An aspartate lies on a strand of the conjugative transfer protein TraW from Vibrio coralliirubri, two places along from an arginine, in a site that also spans a helix and nearby loops. That site was the target for a 123-residue nanobody. All structures and outcomes here were computed, and none comes from a binding experiment.

Target sequence, possibly one domain of the protein: MLVFFDARDARQRRFASEYQNAKPIKWVLTGGSPNQMATLLKARMYFAQQGFLTEKLNITHVPAIAYQEGTRWRIDEVNVSGLLPLAREP

Starting nanobody: QVQLVESGGGLVQAGGSLRLSCAASGRSISRYIMAWFRQAPGKEREFVAAVGRSGFTLYADSVKGRFTISRDNAKNTVFLQMNSLKPEDTAVYYCAAGEVVPSLRPEEDYDYWGQGTQVTVSS

Structure prediction before any mutation:
Amino acid sequence: MLVFFDARDARQRRFASEYQNAKPIKWVLTGGSPNQMATLLKARMYFAQQGFLTEKLNITHVPAIAYQEGTRWRIDEVNVSGLLPLAREP
Amino acid sequence: QVQLVESGGGLVQAGGSLRLSCAASGRSISRYIMAWFRQAPGKEREFVAAVGRSGFTLYADSVKGRFTISRDNAKNTVFLQMNSLKPEDTAVYYCAAGEVVPSLRPEEDYDYWGQGTQVTVSS
């Protein structure tokens, strides 16, 4: 499962930090610092290089959850507009 | 273990509004991603909306702009505000909760379910 988000957006970081999962997640950044997010999420960060992967999957808004449903991919674009920004914590 | 009880269903004319409530007991919903599903007669249960612990939301395309999911952790309750109702919205509506929800839409990702409340939209 792939989760795409922009780490420059505090609401998207809040979503990512709270989205716990029993299944393996590949975290794909569309922007922001991979090192800071790798520390926060305790996971490896991947980049959507030059938007190629997001364009190929037709992802128009982030955060987005991409997963296999049967023989095809489903893309769920999550609304974070009502979230409180993630507070910086030591 | 959390128990979920839906209420607020009923008969309404097309274009009308209803507000569904899902009262939780046993545990605080603050631990859960909460969702609404619905099942029309002869159809499979389908995703309607989800709200995360922090307040992120996802809607089915068929209800975007008409339905609003919200949660009130202090009242241990989840709501579904349904506006501009259509006959196609007629279904039994189920409240669901999951602590770990890998994908928001699949019903198998939710651990706890209510018994459902009937919504009937007449033309």

Residues are numbered sequentially along each chain, without an antibody numbering scheme. In the starting model, the nanobody's CDR2 loop lay against the target's helical Phe15 and Glu18 and the strand from Asp76 to Asn79. CDR3 reached the target's Tyr19, the loop after it, and strand residues including Tyr67, Arg74 and Asp76. Each variant was made from the best design so far and compared with it.

The CDR2 mutation R53L scored far below the starting design. Arg53 had donated a hydrogen bond to the backbone of the target's Glu18, which a leucine side chain cannot do. The variant could not be placed reliably on the target, so the lost bond was only a possible cause.

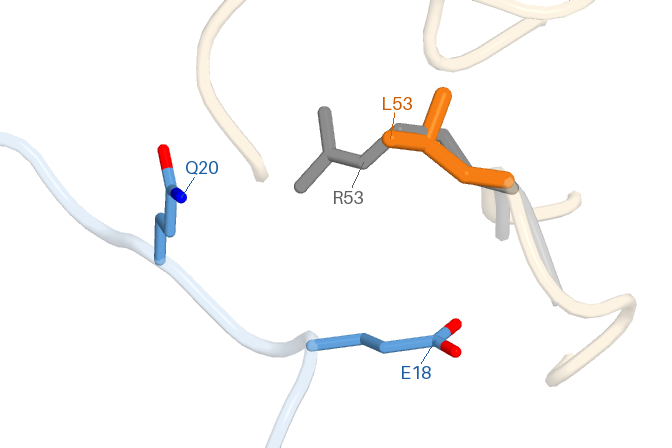
R53L near the target's Glu18 and Gln20, with the old side chain gray, the new one orange and target residues blue. These views use one predicted model apiece and draw its polar contacts as dashes; the text follows the consensus of the predictions, so the two can differ.

R105Y, in CDR3, was expected to hurt binding badly. Arg105 had packed against the target's Arg74 and Asp76, forming a salt bridge with the aspartate despite the like charge next door. Tyrosine offered bulk but no positive charge, and no convincing complex emerged.

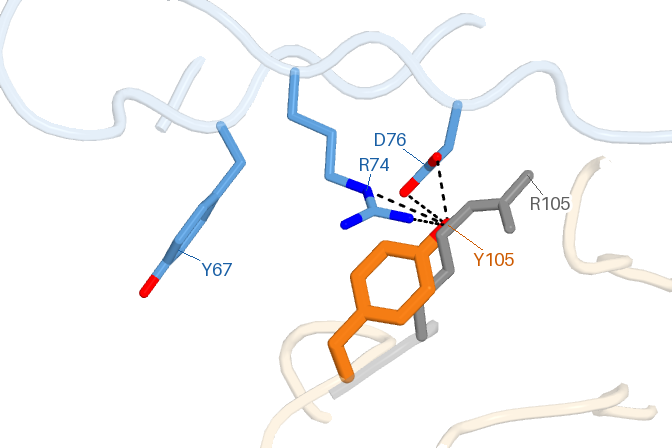
R105Y with the target's Tyr67, Arg74 and Asp76.

R105Q also fell far below the starting design. Glutamine is flexible and can donate hydrogen bonds, but it is shorter than arginine and neutral, and its binding arrangement remained uncertain. Together, the two replacements suggested that pairing with the target's Asp76 outweighed any repulsion from Arg74.

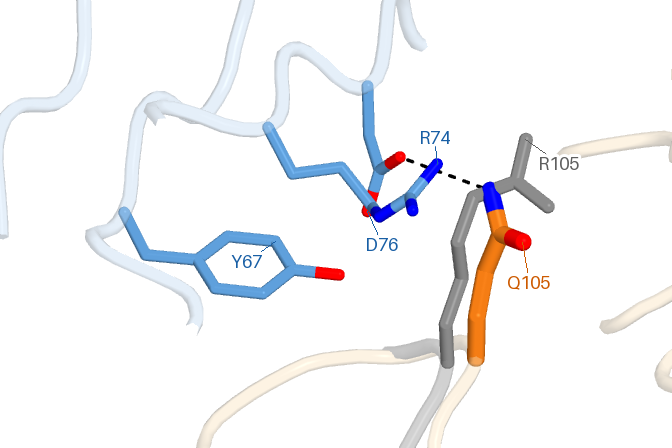
R105Q beside the same target residues, Tyr67, Arg74 and Asp76.

With R53G, the score dropped far below that of the start. Glycine removed the side chain that had reached the backbone of the target's Glu18, and the nanobody's placement was again unreliable. Neither a hydrophobic side chain nor an absent one had stood in for this arginine.

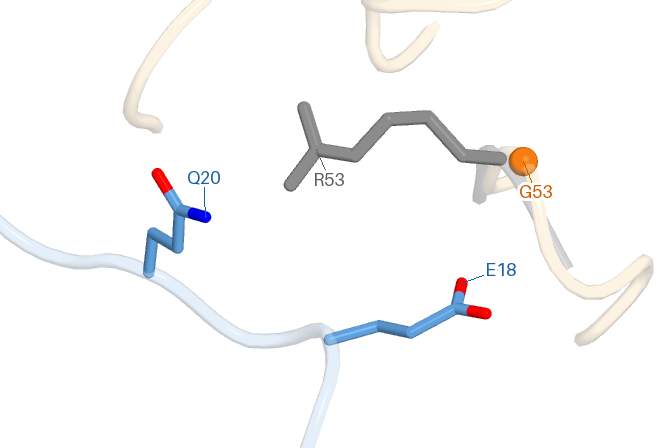
R53G laid onto the earlier design's pose, with the target's Glu18 and Gln20.

P106R, in CDR3, scored above the starting design and became the best design so far. Pro106 had rested on the target's Tyr67. The arginine gave up that contact and came near the like-charged Lys23 of the target, while the nanobody's Leu104 stopped packing on Ile65. These contacts did not explain the gain, though replacing a rigid proline may have let the loop settle differently.

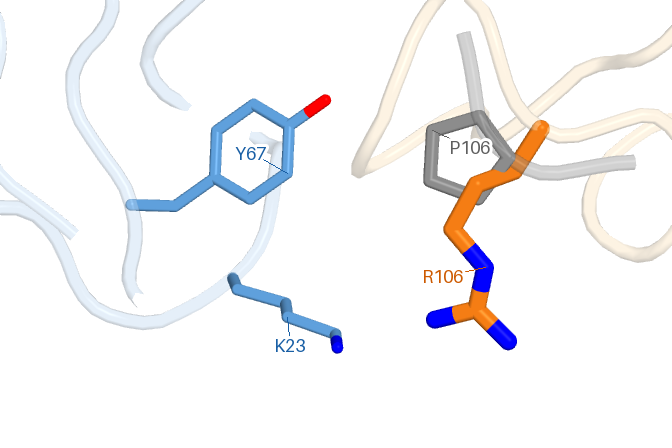
P106R with the target's Lys23 and Tyr67.

The pair F56I+L104S was expected to hurt greatly. In CDR2, Phe56 had lain against the target's Phe15, Glu18, Val78 and Leu83, whereas Leu104 in CDR3 by now only grazed Ile65. No dependable complex was predicted. Losing the broad aromatic ring looked the likelier cause, but the two mutations were not separated.

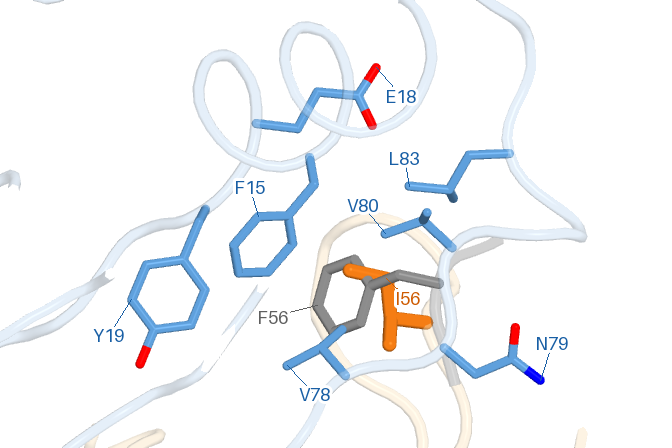
F56I among the target's Phe15, Tyr19, Val78, Leu83 and their neighbors.

T57I, in CDR2, scored about level with the best design so far and was not kept. Threonine and isoleucine made the same backbone-to-backbone hydrogen bond with the target's Asn79. Such a bond needs no particular side chain, and both residues are beta-branched and suit an extended backbone.

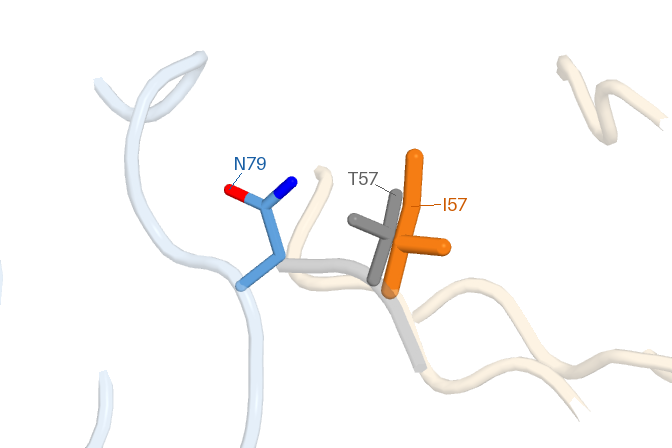
T57I next to the target's Asn79.

L58E+P102L came out far below the best design so far, with no trustworthy placement. Leu58 in CDR2 had packed on the target's Asp76, so glutamate risked setting one negative charge against another. Pro102 in CDR3 had touched the target's Lys23 and hydrogen-bonded through its backbone to Tyr19, and leucine may have loosened that turn. Either mutation could have been responsible.

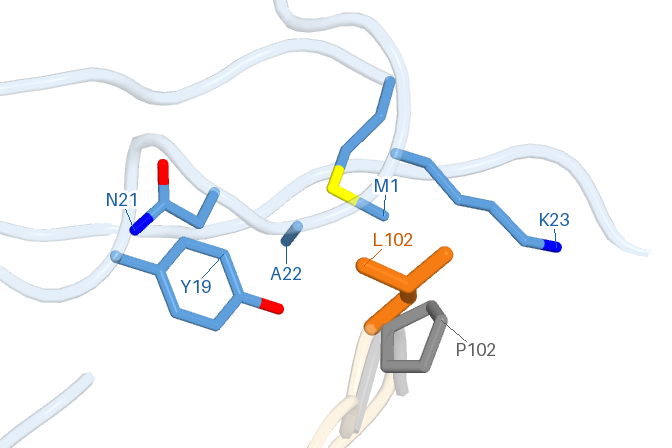
P102L laid onto the earlier design's pose, with the target's Tyr19, Asn21, Ala22 and Lys23.

The CDR2 mutation S54G was expected to help, and it was carried forward alongside P106R. Ser54 had hydrogen-bonded to the target's Glu18 and packed on Arg14 and Leu83, while glycine only brushed Glu18, Gly82 and Leu83. The nanobody's Arg53 also lost its hydrogen bond and a salt bridge to Glu18. In exchange, Phe56 shifted from the target's Glu18 to Tyr19, and Val100 gained packing on Ala22.

Glycine's flexibility may have let the loop trade polar contacts for better hydrophobic seating. The result also cast doubt on the Glu18 bond as the whole reason that Arg53 had been hard to replace.

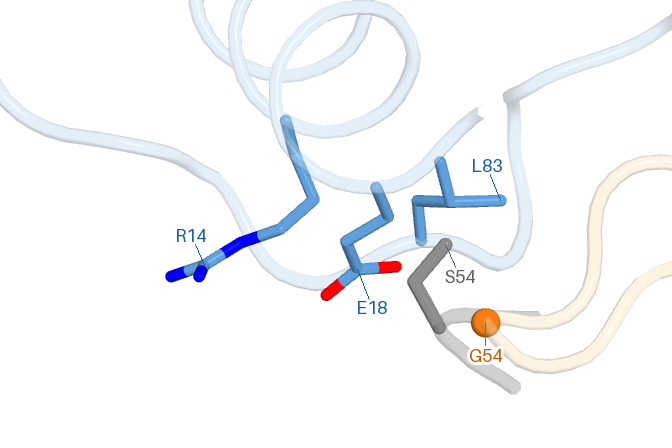
S54G with the target's Arg14, Glu18 and Leu83.

G55E+L58V, both in CDR2, scored far below the new best design. Gly55 had lightly touched the target's Asn79 and Leu83, and glutamate made similarly faint contact with Gly82 and Leu83. Val58 kept the packing on Asp76 and added Val78, while Phe56 gained Leu83. The contacts did not account for the drop; the turn may have needed its glycine, but neither mutation was tried alone.

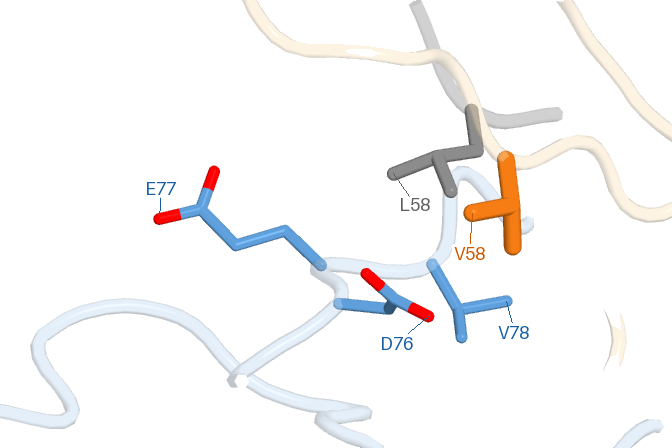
L58V along the target's Asp76, Glu77 and Val78.

G54D+G55D was expected to do substantial harm. The two glycines had only skimmed the target, around Glu18, Asn79, Gly82 and Leu83, and their replacement left the complex poorly defined. Two aspartates could have restricted the turn, repelled the target's Glu18, or both.

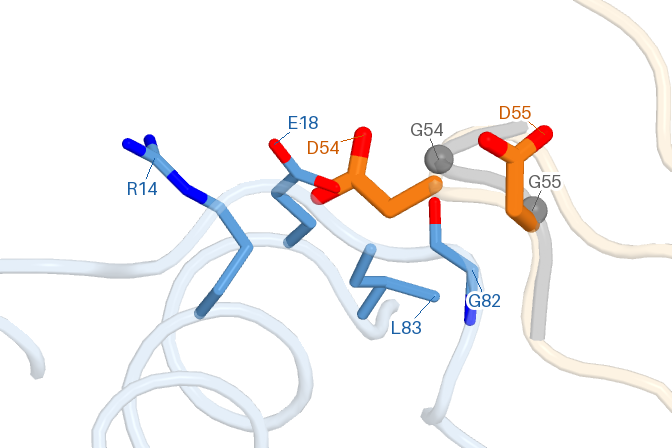
G54D+G55D laid onto the earlier design's pose, with the target's Arg14, Glu18, Gly82 and Leu83.

T57I, now made on the design containing S54G, scored below it. The backbone hydrogen bond to the target's Asn79 persisted, so the contacts offered no reason for the decline. A mutation that had been neutral in one background was unfavorable in another.

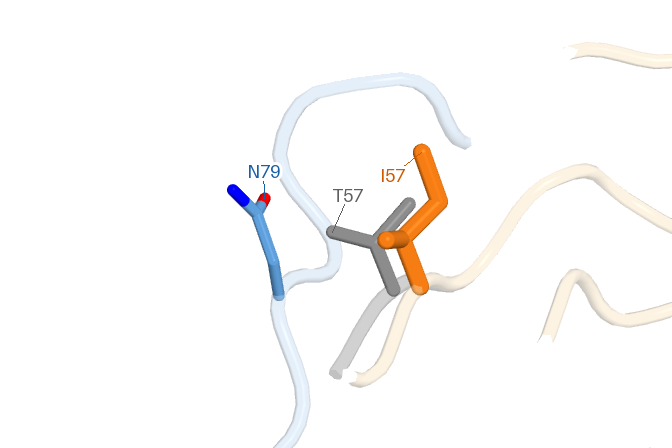
T57I in the S54G background, beside the target's Asn79.

For F56K, the prediction was a large loss. Phe56 had nestled against the target's Phe15, Tyr19 and Val78, and with lysine the nanobody found no reliable position. Burying a charge among those largely nonpolar side chains would probably be costly, as would giving up the flat ring.

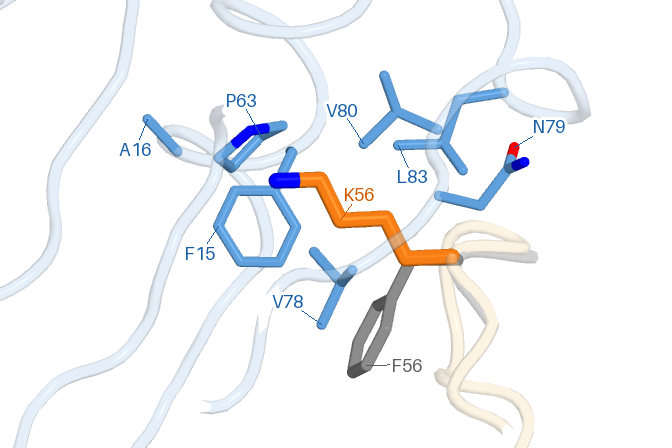
F56K laid onto the earlier design's pose, with target residues including Phe15, Val78 and Leu83.

F56Y scored below the best design so far, though less severely. Tyrosine kept the packing on the target's Phe15 and Val78 and exchanged Tyr19 for Leu83. Elsewhere, Pro102 regained its backbone hydrogen bond to Tyr19, and Arg106 again approached the target's positive Lys23. Keeping the ring seemed to preserve the complex, but the added hydroxyl may have fitted this hydrophobic patch poorly.

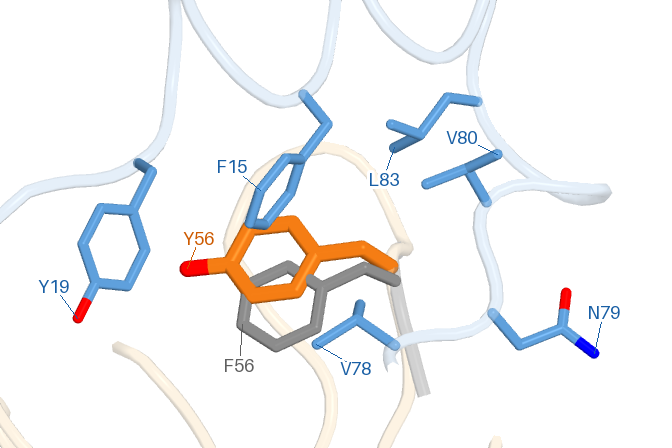
F56Y among the target's Phe15, Tyr19, Val78 and Leu83.

T57I+S103Y scored above the best design so far, and both mutations were kept. Ile57 retained the backbone bond to the target's Asn79. In CDR3, Ser103 had touched and hydrogen-bonded to the target's Tyr67; tyrosine lost the bond but packed on both Tyr67 and Met1. Phe56 also picked up Leu83, and Pro102 bonded to Tyr19. Because T57I alone had hurt in this same background, the wider packing of Tyr103 was the likely source of the gain, although S103Y was never tried by itself.

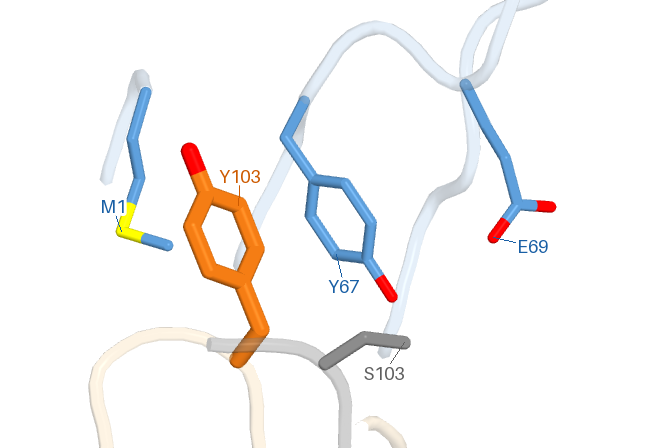
S103Y with the target's Met1, Tyr67 and Glu69.

L58F+V100R was expected to hurt considerably. Phe58 kept leucine's contact with the target's Asp76 and added Val78. In CDR3, Val100 had packed on the target's Asn21 and Ala22, which arginine scarcely reached. A long, charged side chain may have suited that loop less well than a compact one, but crowding by Phe58 could not be excluded.

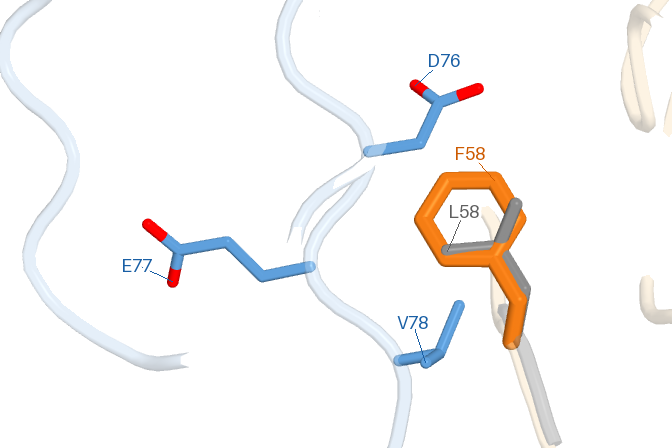
L58F against the target's Asp76, Glu77 and Val78.

The best design overall carried S54G+T57I+S103Y+P106R. It scored far above the starting nanobody, and its predicted interface was of moderate confidence.

Final nanobody: QVQLVESGGGLVQAGGSLRLSCAASGRSISRYIMAWFRQAPGKEREFVAAVGRGGFILYADSVKGRFTISRDNAKNTVFLQMNSLKPEDTAVYYCAAGEVVPYLRREEDYDYWGQGTQVTVSS

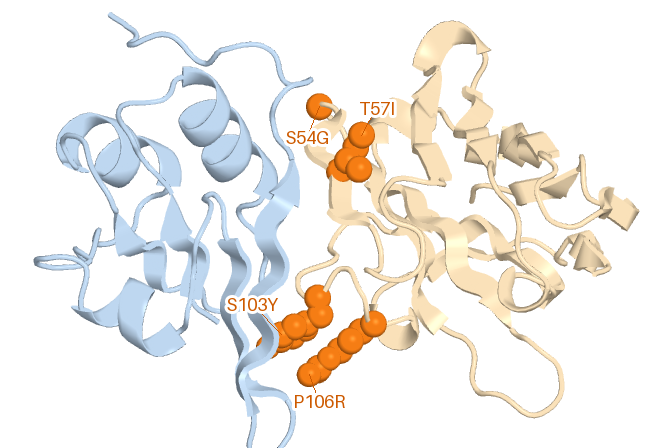
The whole final complex, with the target pale blue, the nanobody pale orange and the side chains that differ from the start as orange spheres.

The predictions favored a binder with two main anchors: phenylalanine at position 56, against the target's Phe15, Tyr19 and Leu83, and arginine at 105, paired with the target's Asp76. Backbone hydrogen bonds from position 57 to Asn79 and from Pro102 to Tyr19 supported them. Tyrosine at 103, covering the target's Met1 and Tyr67, was favored together with isoleucine at 57. So were glycine at 54 and arginine at 53 and 106, for reasons the final contacts left unclear.

The predictions argued against a charge or hydroxyl at binder position 56, a neutral residue at 105, and acidic residues in the turn at 54 and 55. They also favored keeping Gly55, Pro102, and the modest hydrophobic side chains of Leu58 and Val100, which met the target's Asp76 and its Asn21 and Ala22 respectively. That advice is less certain, since those four positions were only ever changed in pairs.